# Antibody Fv variants against the bacterial heme-degrading monooxygenase HmoB

Target sequence: MFVTMNRIPVAPEYVQRFEETFRQRARLVDRRPGFVRNLVLRPANPAEEPYVVMTFWESEAHFQDWVNSPGFKEGHAKSSTLPREAFRGPNRLETFEAITDSAQTEH

Starting Fv, with heavy (HC) and light (LC) chains each numbered sequentially: VH: QVQLVQSGAEVKKPGASVKVSCKASGYTFTSYFMHWVRQAPGQGLEWMGRINPRSGETKYAPRLQDRVTMTRDTSTSTVYMELSSLRSEDTAVYYCARLSFFFSNYWGQGTTVTVSS VL: DVVMTQSPLSLPVTLGQPASISCKSSQSLEYSRGLYNLNWFQQRPGQSPRRLIYWATRRDSGVPDRFSGSGSGTDFTLKISRVEAEDVGVYYCMQSLVLPYTFGQGTRLEIK

The two are predicted to dock like this:
């Protein structure tokens, strides 16, 4: 299980517009090979903490294939409607391989 | 420890084909793309394409798309790159590489292919 | 295809001095705000390439901290703070955002 966390520091004045953007996005990633799940997490304190786009993949190769796909570029273009002032800084991308997975009950 | 071990050097005539192998060990073979990169003598690096070892799906550089074929054998953890209709400008060292976005990258030792009349 | 242009192509450096290599892409390498899918490779004489930097600024495992990457958008830089003898070789930038992956022409670093 390969997991990405994209931390997006949204300015408090733009949180409603940001969330609306994600609710309206085309579901281009959820049909990709090896896609497992995507969550957009609202922080408890938006003034100090980022939103997190958390995506689960069967492997890093599946994530790499998604990033290089035309669907990624299309989704990226649609999400760029917010002004630069909507963000308090650059995004931070963290990635993980799961060492345990409670949904894996075999063996 | 991760190893990528390639087949030996080849000498070919124009119009022939070459097939280079790359045996992977030390990691889950089906979890990472295998890429092929070549380097002509005294020149830079050229990405040729990649294969998903799980599905066998491939993506090729447009310049080579008509002449390159990549395959794999999951039972031996081996990928293959075949280049057909060889020309003198195909003379190069050919590398297999595990090119991860985030985890360590690994390269084979390289395979010299010489195309001469 | 995304064209990657490096400068300089030849870089003679005195031991212990800094070195700087520029890489420019023909289009933005942005994955998301402030994150760029740009890599730097080192190729020592007679060896396979080795990745030094990924995502423009992240040092790969086992890479000395004298190597650092910076840049944004289309303009990227690799710096070596104090050149050592083992740094001789050719350095390549590579974009991995868009297929086909493309390399810069390479920068040959030599000790003068």
């Amino acid at each position: 299980m390969f997991v990405t966390m994209n931390r997006i520091p949204v300015a408090p004045e733009y949180v409603q517009r940001f969330e609306e953007t994600f609710r309206q996005r085309a579901r281009l990633v959820d049909r990709r090979p090896g896609f497992v799940r995507n969550l957009v997490l609202r922080p408890a304190n938006p003034a100090e903490e980022p939103y997190v786009v958390m995506t689960f993949w069967e492997s890093e190769a599946h994530f790499q294939d998604w990033v290089n796909s035309p669907g990624f570029k299309e989704g990226h273009a649609k999400s760029s409607t917010l002004p630069r002032e909507a963000f308090r800084g650059p995004n931070r991308l963290e990635t993980f391989e799961a060492i345990t997975d409670s949904a894996q009950t075999e063996h | 420890q991760v190893q990528l071990v390639q087949s030996g050097a080849e000498v070919k005539k124009p119009g022939a084909s070459v097939k280079v192998s790359c045996k992977a060990s030390g990691y889950t073979f089906t979890s990472y793309f295998m890429h092929w990169v070549r380097q002509a003598p005294g020149q830079g690096l050229e990405w040729m394409g990649r294969i998903n070892p799980r599905s066998g799906e491939t993506k090729y550089a447009p310049r080579l798309q008509d002449r390159v074929t990549m395959t794999r054998d999951t039972s031996t953890s081996t990928v293959y790159m075949e280049l057909s209709s060889l020309r003198s400008e195909d003379t190069a060292v050919y590398y297999c590489a595990r090119l991860s976005f985030f985890f360590s990258n690994y390269w084979g030792q390289g395979t010299t292919v010489t195309v001469s009349s | 295809d995304v064209v990657m242009t490096q400068s300089p192509l030849s870089l003679p450096v005195t031991l212990g001095q800094p070195a700087s290599i520029s890489c420019k892409s023909s289009q933005s390498l942005e994955y998301s705000r402030g994150l760029y899918n740009l890599n730097w490779f080192q190729q020592r004489p007679g060896q396979s390439p080795r990745r030094l930097i990924y995502w423009a600024t992240r040092r790969d495992s086992g890479v000395p901290d004298r190597f650092s990457g910076s840049g944004s958008g289309t303009d990227f830089t690799l710096k070596i703070s104090r050149v050592e003898a083992e740094d001789v070789g050719v350095y390549y930038c590579m974009q991995s955002l868009v297929l086909p992956y493309t390399f810069g022409q390479g920068t040959r670093l030599e000790i003068k």

All structures and binding effects here were computed rather than measured, and may be mistaken.

Candidate 1. The mutation LC V98I lengthened a valine that only grazed target N68 and K73. The binder ended up with about the same predicted binding as before. Isoleucine made the same marginal contacts, so its extra carbon apparently added little. The starting design remained the template, the best design so far, on which the next candidate was built.

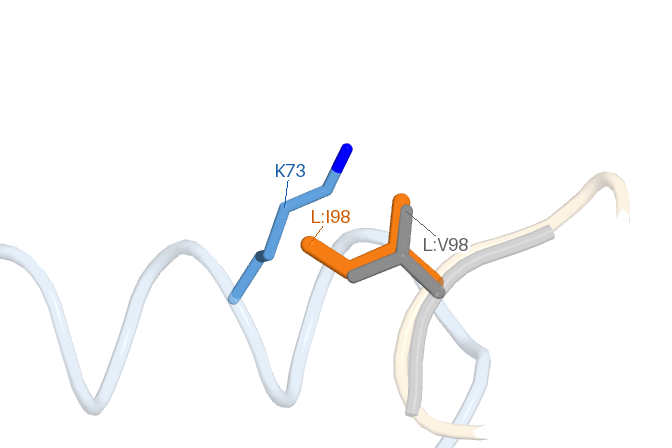
LC V98I beside target K73, with the old side chain gray, the new one orange and the target blue. Each close-up shows one of several predicted models, with close polar atoms joined by dashes; the text goes by what most predictions agree on, which may be fewer bonds.

Candidate 2. LC V98Y put an aromatic ring at the same peripheral position. As a variant of the template, it was predicted to be an equally effective binder. Tyrosine rested against target K73, but a contact with a flexible lysine may be worth little. Valine stayed.

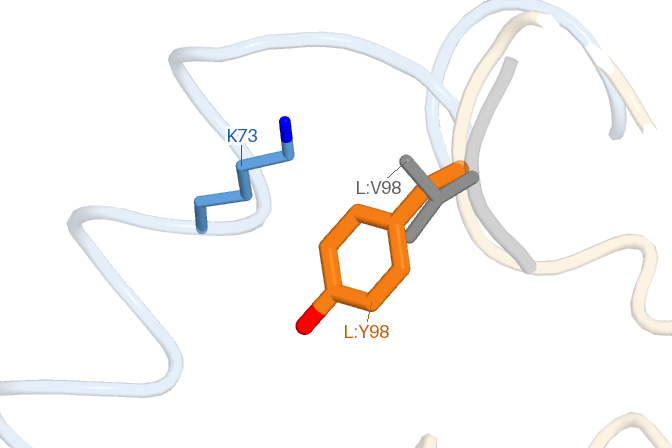
LC V98Y beside target K73.

Candidate 3. HC E57K reversed a negative charge near target D65, while LC Y31F removed the hydroxyl from a ring lying against target F63, V67, F72 and L93. Together they made no difference to modelled binding and were not kept. Lysine found no stable partner, and phenylalanine preserved the ring contacts and a backbone hydrogen bond to target H76, suggesting that the hydroxyl was dispensable.

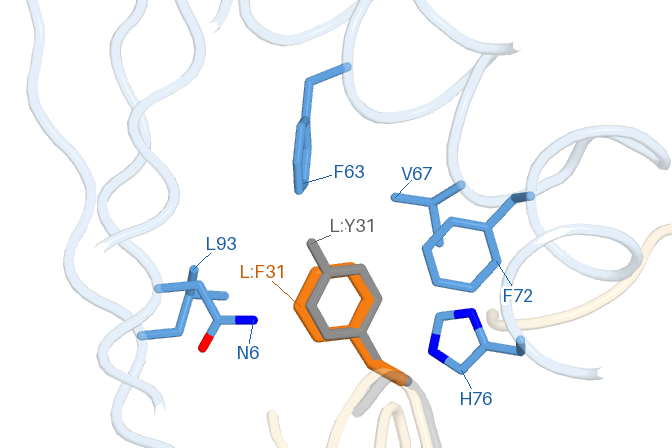
LC Y31F among target N6, F63, V67, F72, H76 and L93.

Candidate 4. LC L35I moved the branch point of a side chain lying along target strand residues N91, R92 and L93. Predicted binding got better, and this became the template. Isoleucine touched the same residues, while HC H35 and HC R50 lost hydrogen bonds to target Q64. It may have fitted the strand more snugly, but the contacts did not explain the gain.

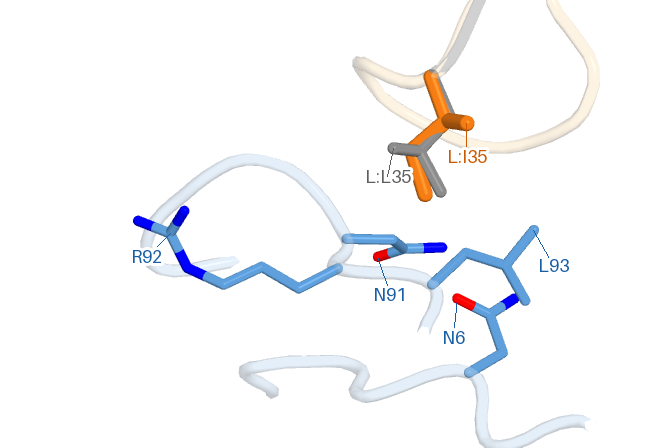
LC L35I with target N6, N91, R92 and L93.

Candidate 5. HC R54T replaced an arginine that brushed target H62, and LC L97N replaced a leucine whose backbone hydrogen-bonded to target N68. Computed binding strength was far lower than for the template, which was retained. Threonine made no lasting contact. Asparagine kept the backbone bond and added bonds to target K73, but HC R50 lost its bond to target N68. That loss may have mattered, although neither mutation could be blamed individually.

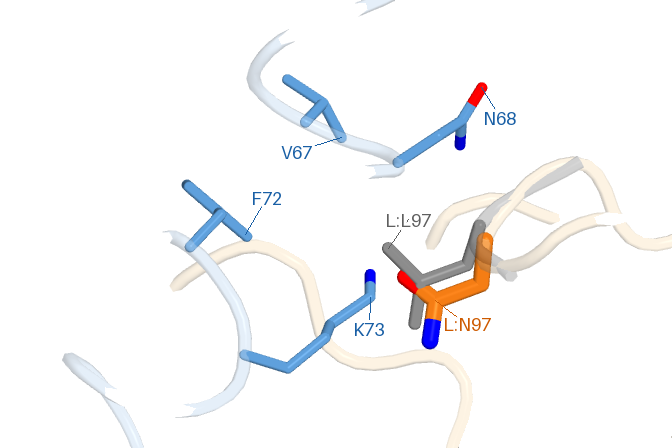
LC L97N near target V67, N68, F72 and K73.

Candidate 6. HC N52M changed an asparagine with no consistent target contact, and LC S32D changed a serine hydrogen-bonded to target N6. With this pair, the Fv ended up binding better in the prediction, and both entered the template. Methionine settled against target A61, while aspartate bonded to both target N6 and N91. Either the added nonpolar contact or the carboxylate's two accepting oxygens could have helped.

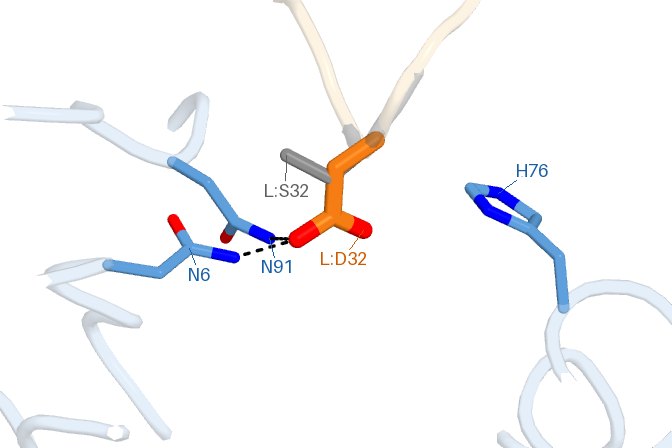
LC S32D with target N6, H76 and N91.

Candidate 7. HC F102R replaced a CDR-H3 ring touching target F2, E60, F63, L93 and T95, and LC I35F enlarged the residue along target N91 to L93. This variant was a weaker predicted binder and was set aside. Arginine only skimmed target T95, whereas the new phenylalanine kept the strand contacts. A charged side chain probably suited that largely nonpolar patch poorly, though the bulkier LC residue may have contributed.

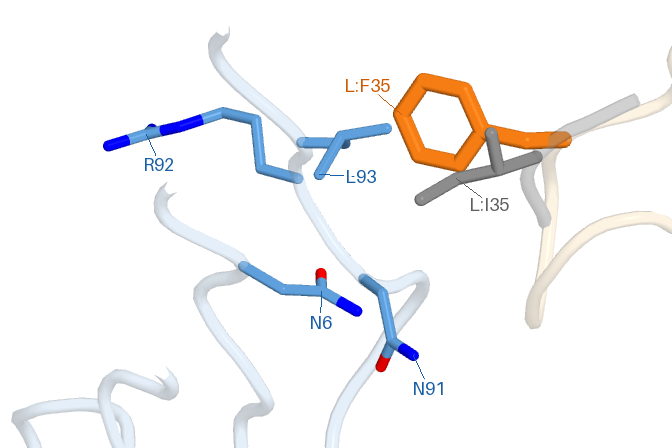
LC I35F with target N6, N91, R92 and L93.

Candidate 8. HC L99H altered a residue whose backbone bonded to target Q64, and HC F101L removed a ring seated on target F63, Q64 and V67. The mutations made modelled binding far worse and were dropped. Histidine lost the backbone bond, and leucine no longer reached target F63. Both plausibly loosened the hold of CDR-H3 on this target helix.

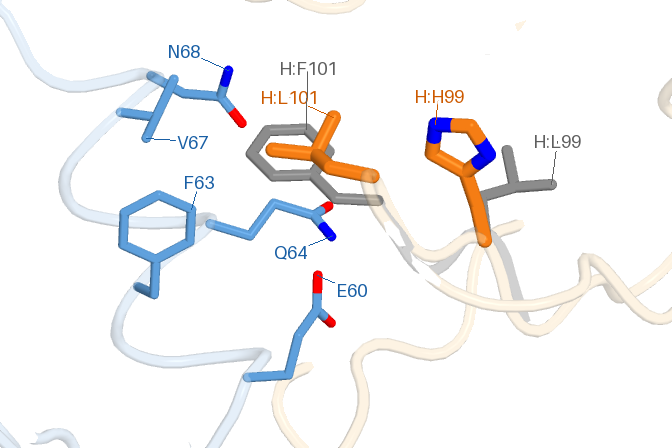
HC F101L and HC L99H against target E60, F63, Q64, V67 and N68.

Candidate 9. HC S31D added a charge at a position grazing target S59 and A61, while LC D32S reverted the aspartate bonded to target N6 and N91. Predicted binding stayed where it was, as did the template. The new aspartate remained marginal, and serine kept only the bond to target N6. This hinted that HC M52 mattered more in candidate 6, unless the present mutations offset each other.

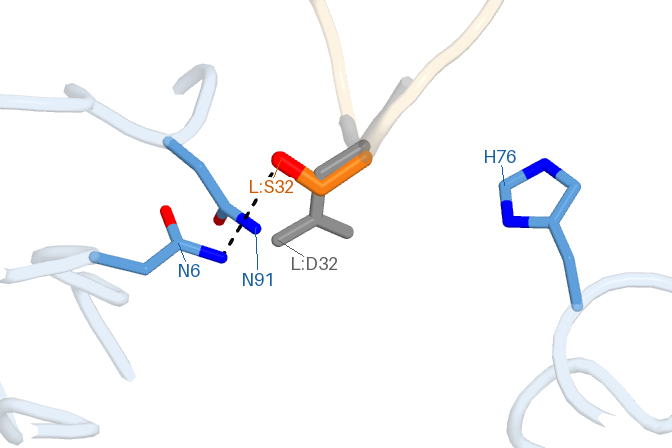
LC D32S with target N6, H76 and N91.

Candidate 10. HC S31G removed the side chain near target S59 and A61, and HC F101M replaced the ring on target F63, Q64 and V67. Expected binding strength was lower than for the template, so neither was kept. Glycine formed a backbone bond with target A61, and methionine retained the ring's partners, but neighbouring HC F102 lost contact with target E60. A flexible chain may have supported the loop less well than a rigid ring, though glycine could also have carried a cost.

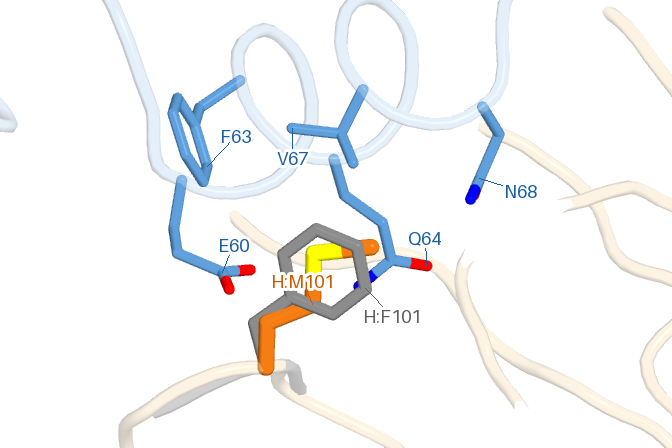
HC F101M against target E60, F63, Q64, V67 and N68.

Candidate 11. LC Y31D exchanged the ring contacting target F63, V67, F72 and L93 for a short acid, and LC G34A added a methyl group at a position just touching target P90. Predicted binding ended up far worse, and the template stood. The complex could not be modelled reliably, leaving the new contacts unknown. A charge facing a hydrophobic cluster was a likely cause, although alanine might also have strained the loop.

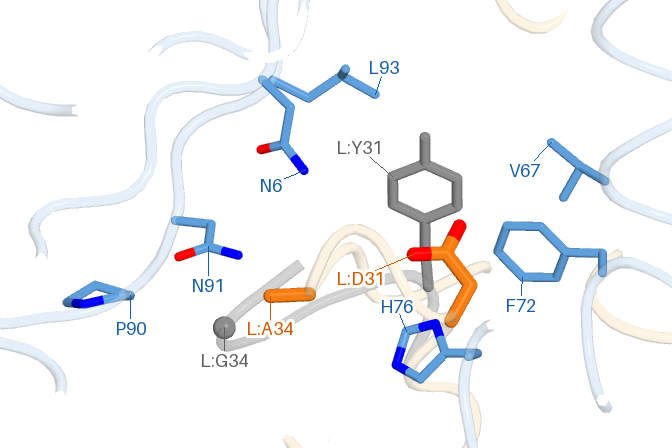
LC Y31D and LC G34A laid onto the template's pose, near target N6, V67, F72, H76, P90, N91 and L93.

Candidate 12. HC R50L replaced an arginine that formed a salt bridge with target D65 and a hydrogen bond to target N68. HC F101L again removed the ring on target F63, Q64 and V67. The variant was predicted to be a far weaker binder and was discarded. HC L50 had no steady partner, and the HC L101 side chain touched only target Q64. Losing polar and nonpolar contacts on the same helix probably explained the drop.

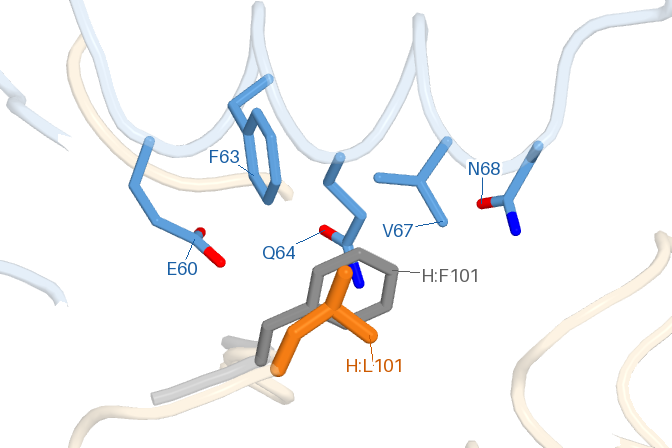
HC F101L with target E60, F63, Q64, V67 and N68.

Candidate 13. LC N37F placed a ring where asparagine had scarcely reached target V67. It made computed binding worse, leaving the template unchanged. Phenylalanine did pack against that valine, but hydrogen bonds from the HC F102 backbone to target E60 and from LC R58 to the target L93 backbone disappeared. The added bulk may have displaced its neighbours.

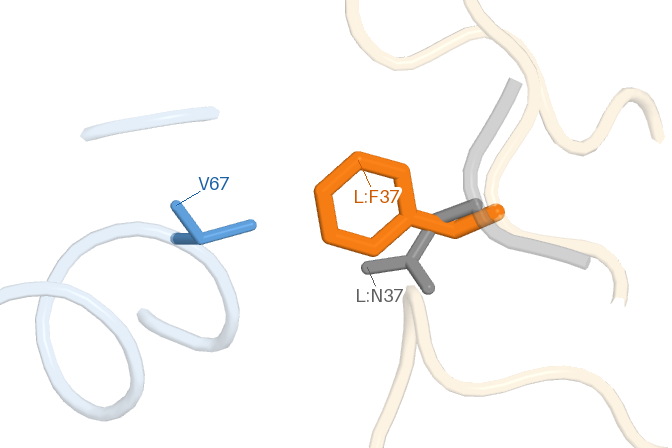
LC N37F beside target V67.

Candidate 14. LC D32E lengthened the acid bonded to target N6 and N91, and LC S96G trimmed a residue whose backbone bonded to target N68. Here predicted binding got worse, and neither was adopted. Glutamate kept target N6 and traded N91 for H76 and a salt bridge with R25, while glycine preserved the backbone bond. However, LC R33 and LC W55 lost packing against target N91 and L93, respectively, which perhaps outweighed the new contacts.

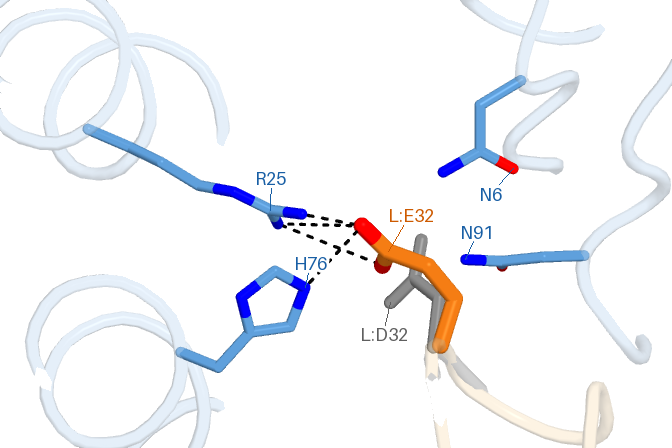
LC D32E with target N6, R25, H76 and N91.

Candidate 15. HC F102S removed the ring touching target F2, E60, F63, L93 and T95, while LC N37F again enlarged the residue near target V67. Modelled binding strength was higher than for the template, and both were carried forward. Serine hydrogen-bonded to target T95, and LC F37 now reached target L93 as well as V67. Because LC N37F alone had been unfavorable, the small serine probably made room for the incoming ring. HC F102S was not tested alone.

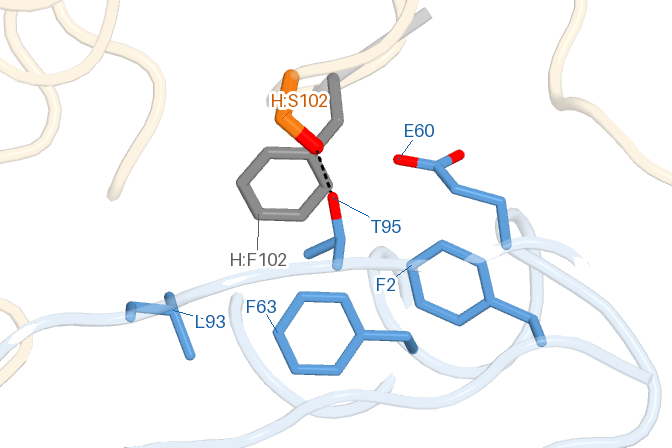
HC F102S among target F2, E60, F63, L93 and T95.

Candidate 16. HC Y32M replaced a tyrosine that leaned on target E60 and hydrogen-bonded to target E97, and HC R54N shortened the arginine grazing target H62. Predicted binding ended up about as before, so the template stayed. Methionine only brushed target E60 and A61, and asparagine stayed marginal. HC F103 regained contact with target E60, possibly compensating. Tolerance of this arginine's loss cast some suspicion on LC L97N in candidate 5.

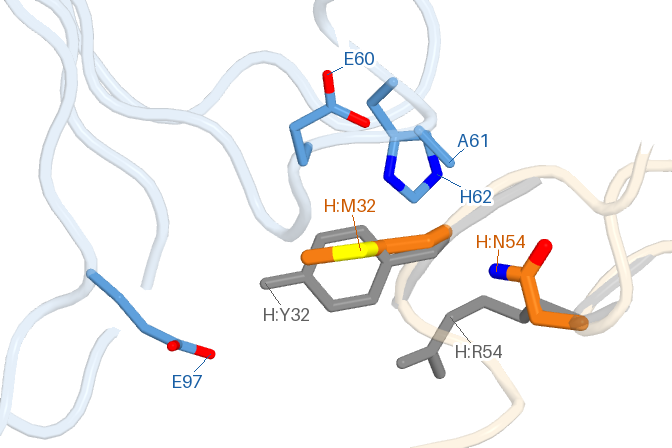
HC Y32M and HC R54N near target E60, A61, H62 and E97.

Candidate 15 was the best design overall, with far better predicted binding than the start. It carried HC N52M, HC F102S, LC S32D, LC L35I and LC N37F.

Final sequence: VH: QVQLVQSGAEVKKPGASVKVSCKASGYTFTSYFMHWVRQAPGQGLEWMGRIMPRSGETKYAPRLQDRVTMTRDTSTSTVYMELSSLRSEDTAVYYCARLSFSFSNYWGQGTTVTVSS VL: DVVMTQSPLSLPVTLGQPASISCKSSQSLEYDRGIYFLNWFQQRPGQSPRRLIYWATRRDSGVPDRFSGSGSGTDFTLKISRVEAEDVGVYYCMQSLVLPYTFGQGTRLEIK

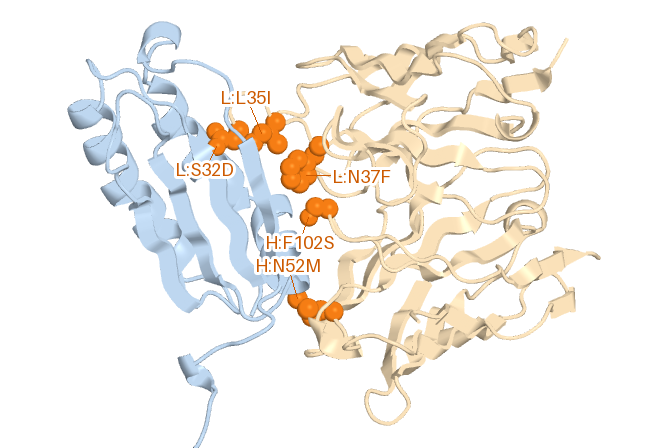
The final complex, with the target pale blue, the binder pale orange and side chains differing from the start as orange spheres.

The predictions favored aromatic rings at HC 101 and LC 31, which together covered the hydrophobic surface around target F63, V67, F72 and L93. Phenylalanine at LC 37 helped when paired with a small serine at HC 102. Along target N91 to L93, isoleucine was preferred to leucine at LC 35. The favored design also kept HC R50 against target D65 and N68, with methionine at HC 52 and a short hydrogen-bonding residue, aspartate or perhaps serine, at LC 32. LC 98 tolerated larger side chains without benefit.

The predictions argued against rings at both HC 102 and LC 37. Judging from paired mutations only, they also disfavored charges facing the hydrophobic surface, nonaromatic residues at HC 101 and loss of HC R50.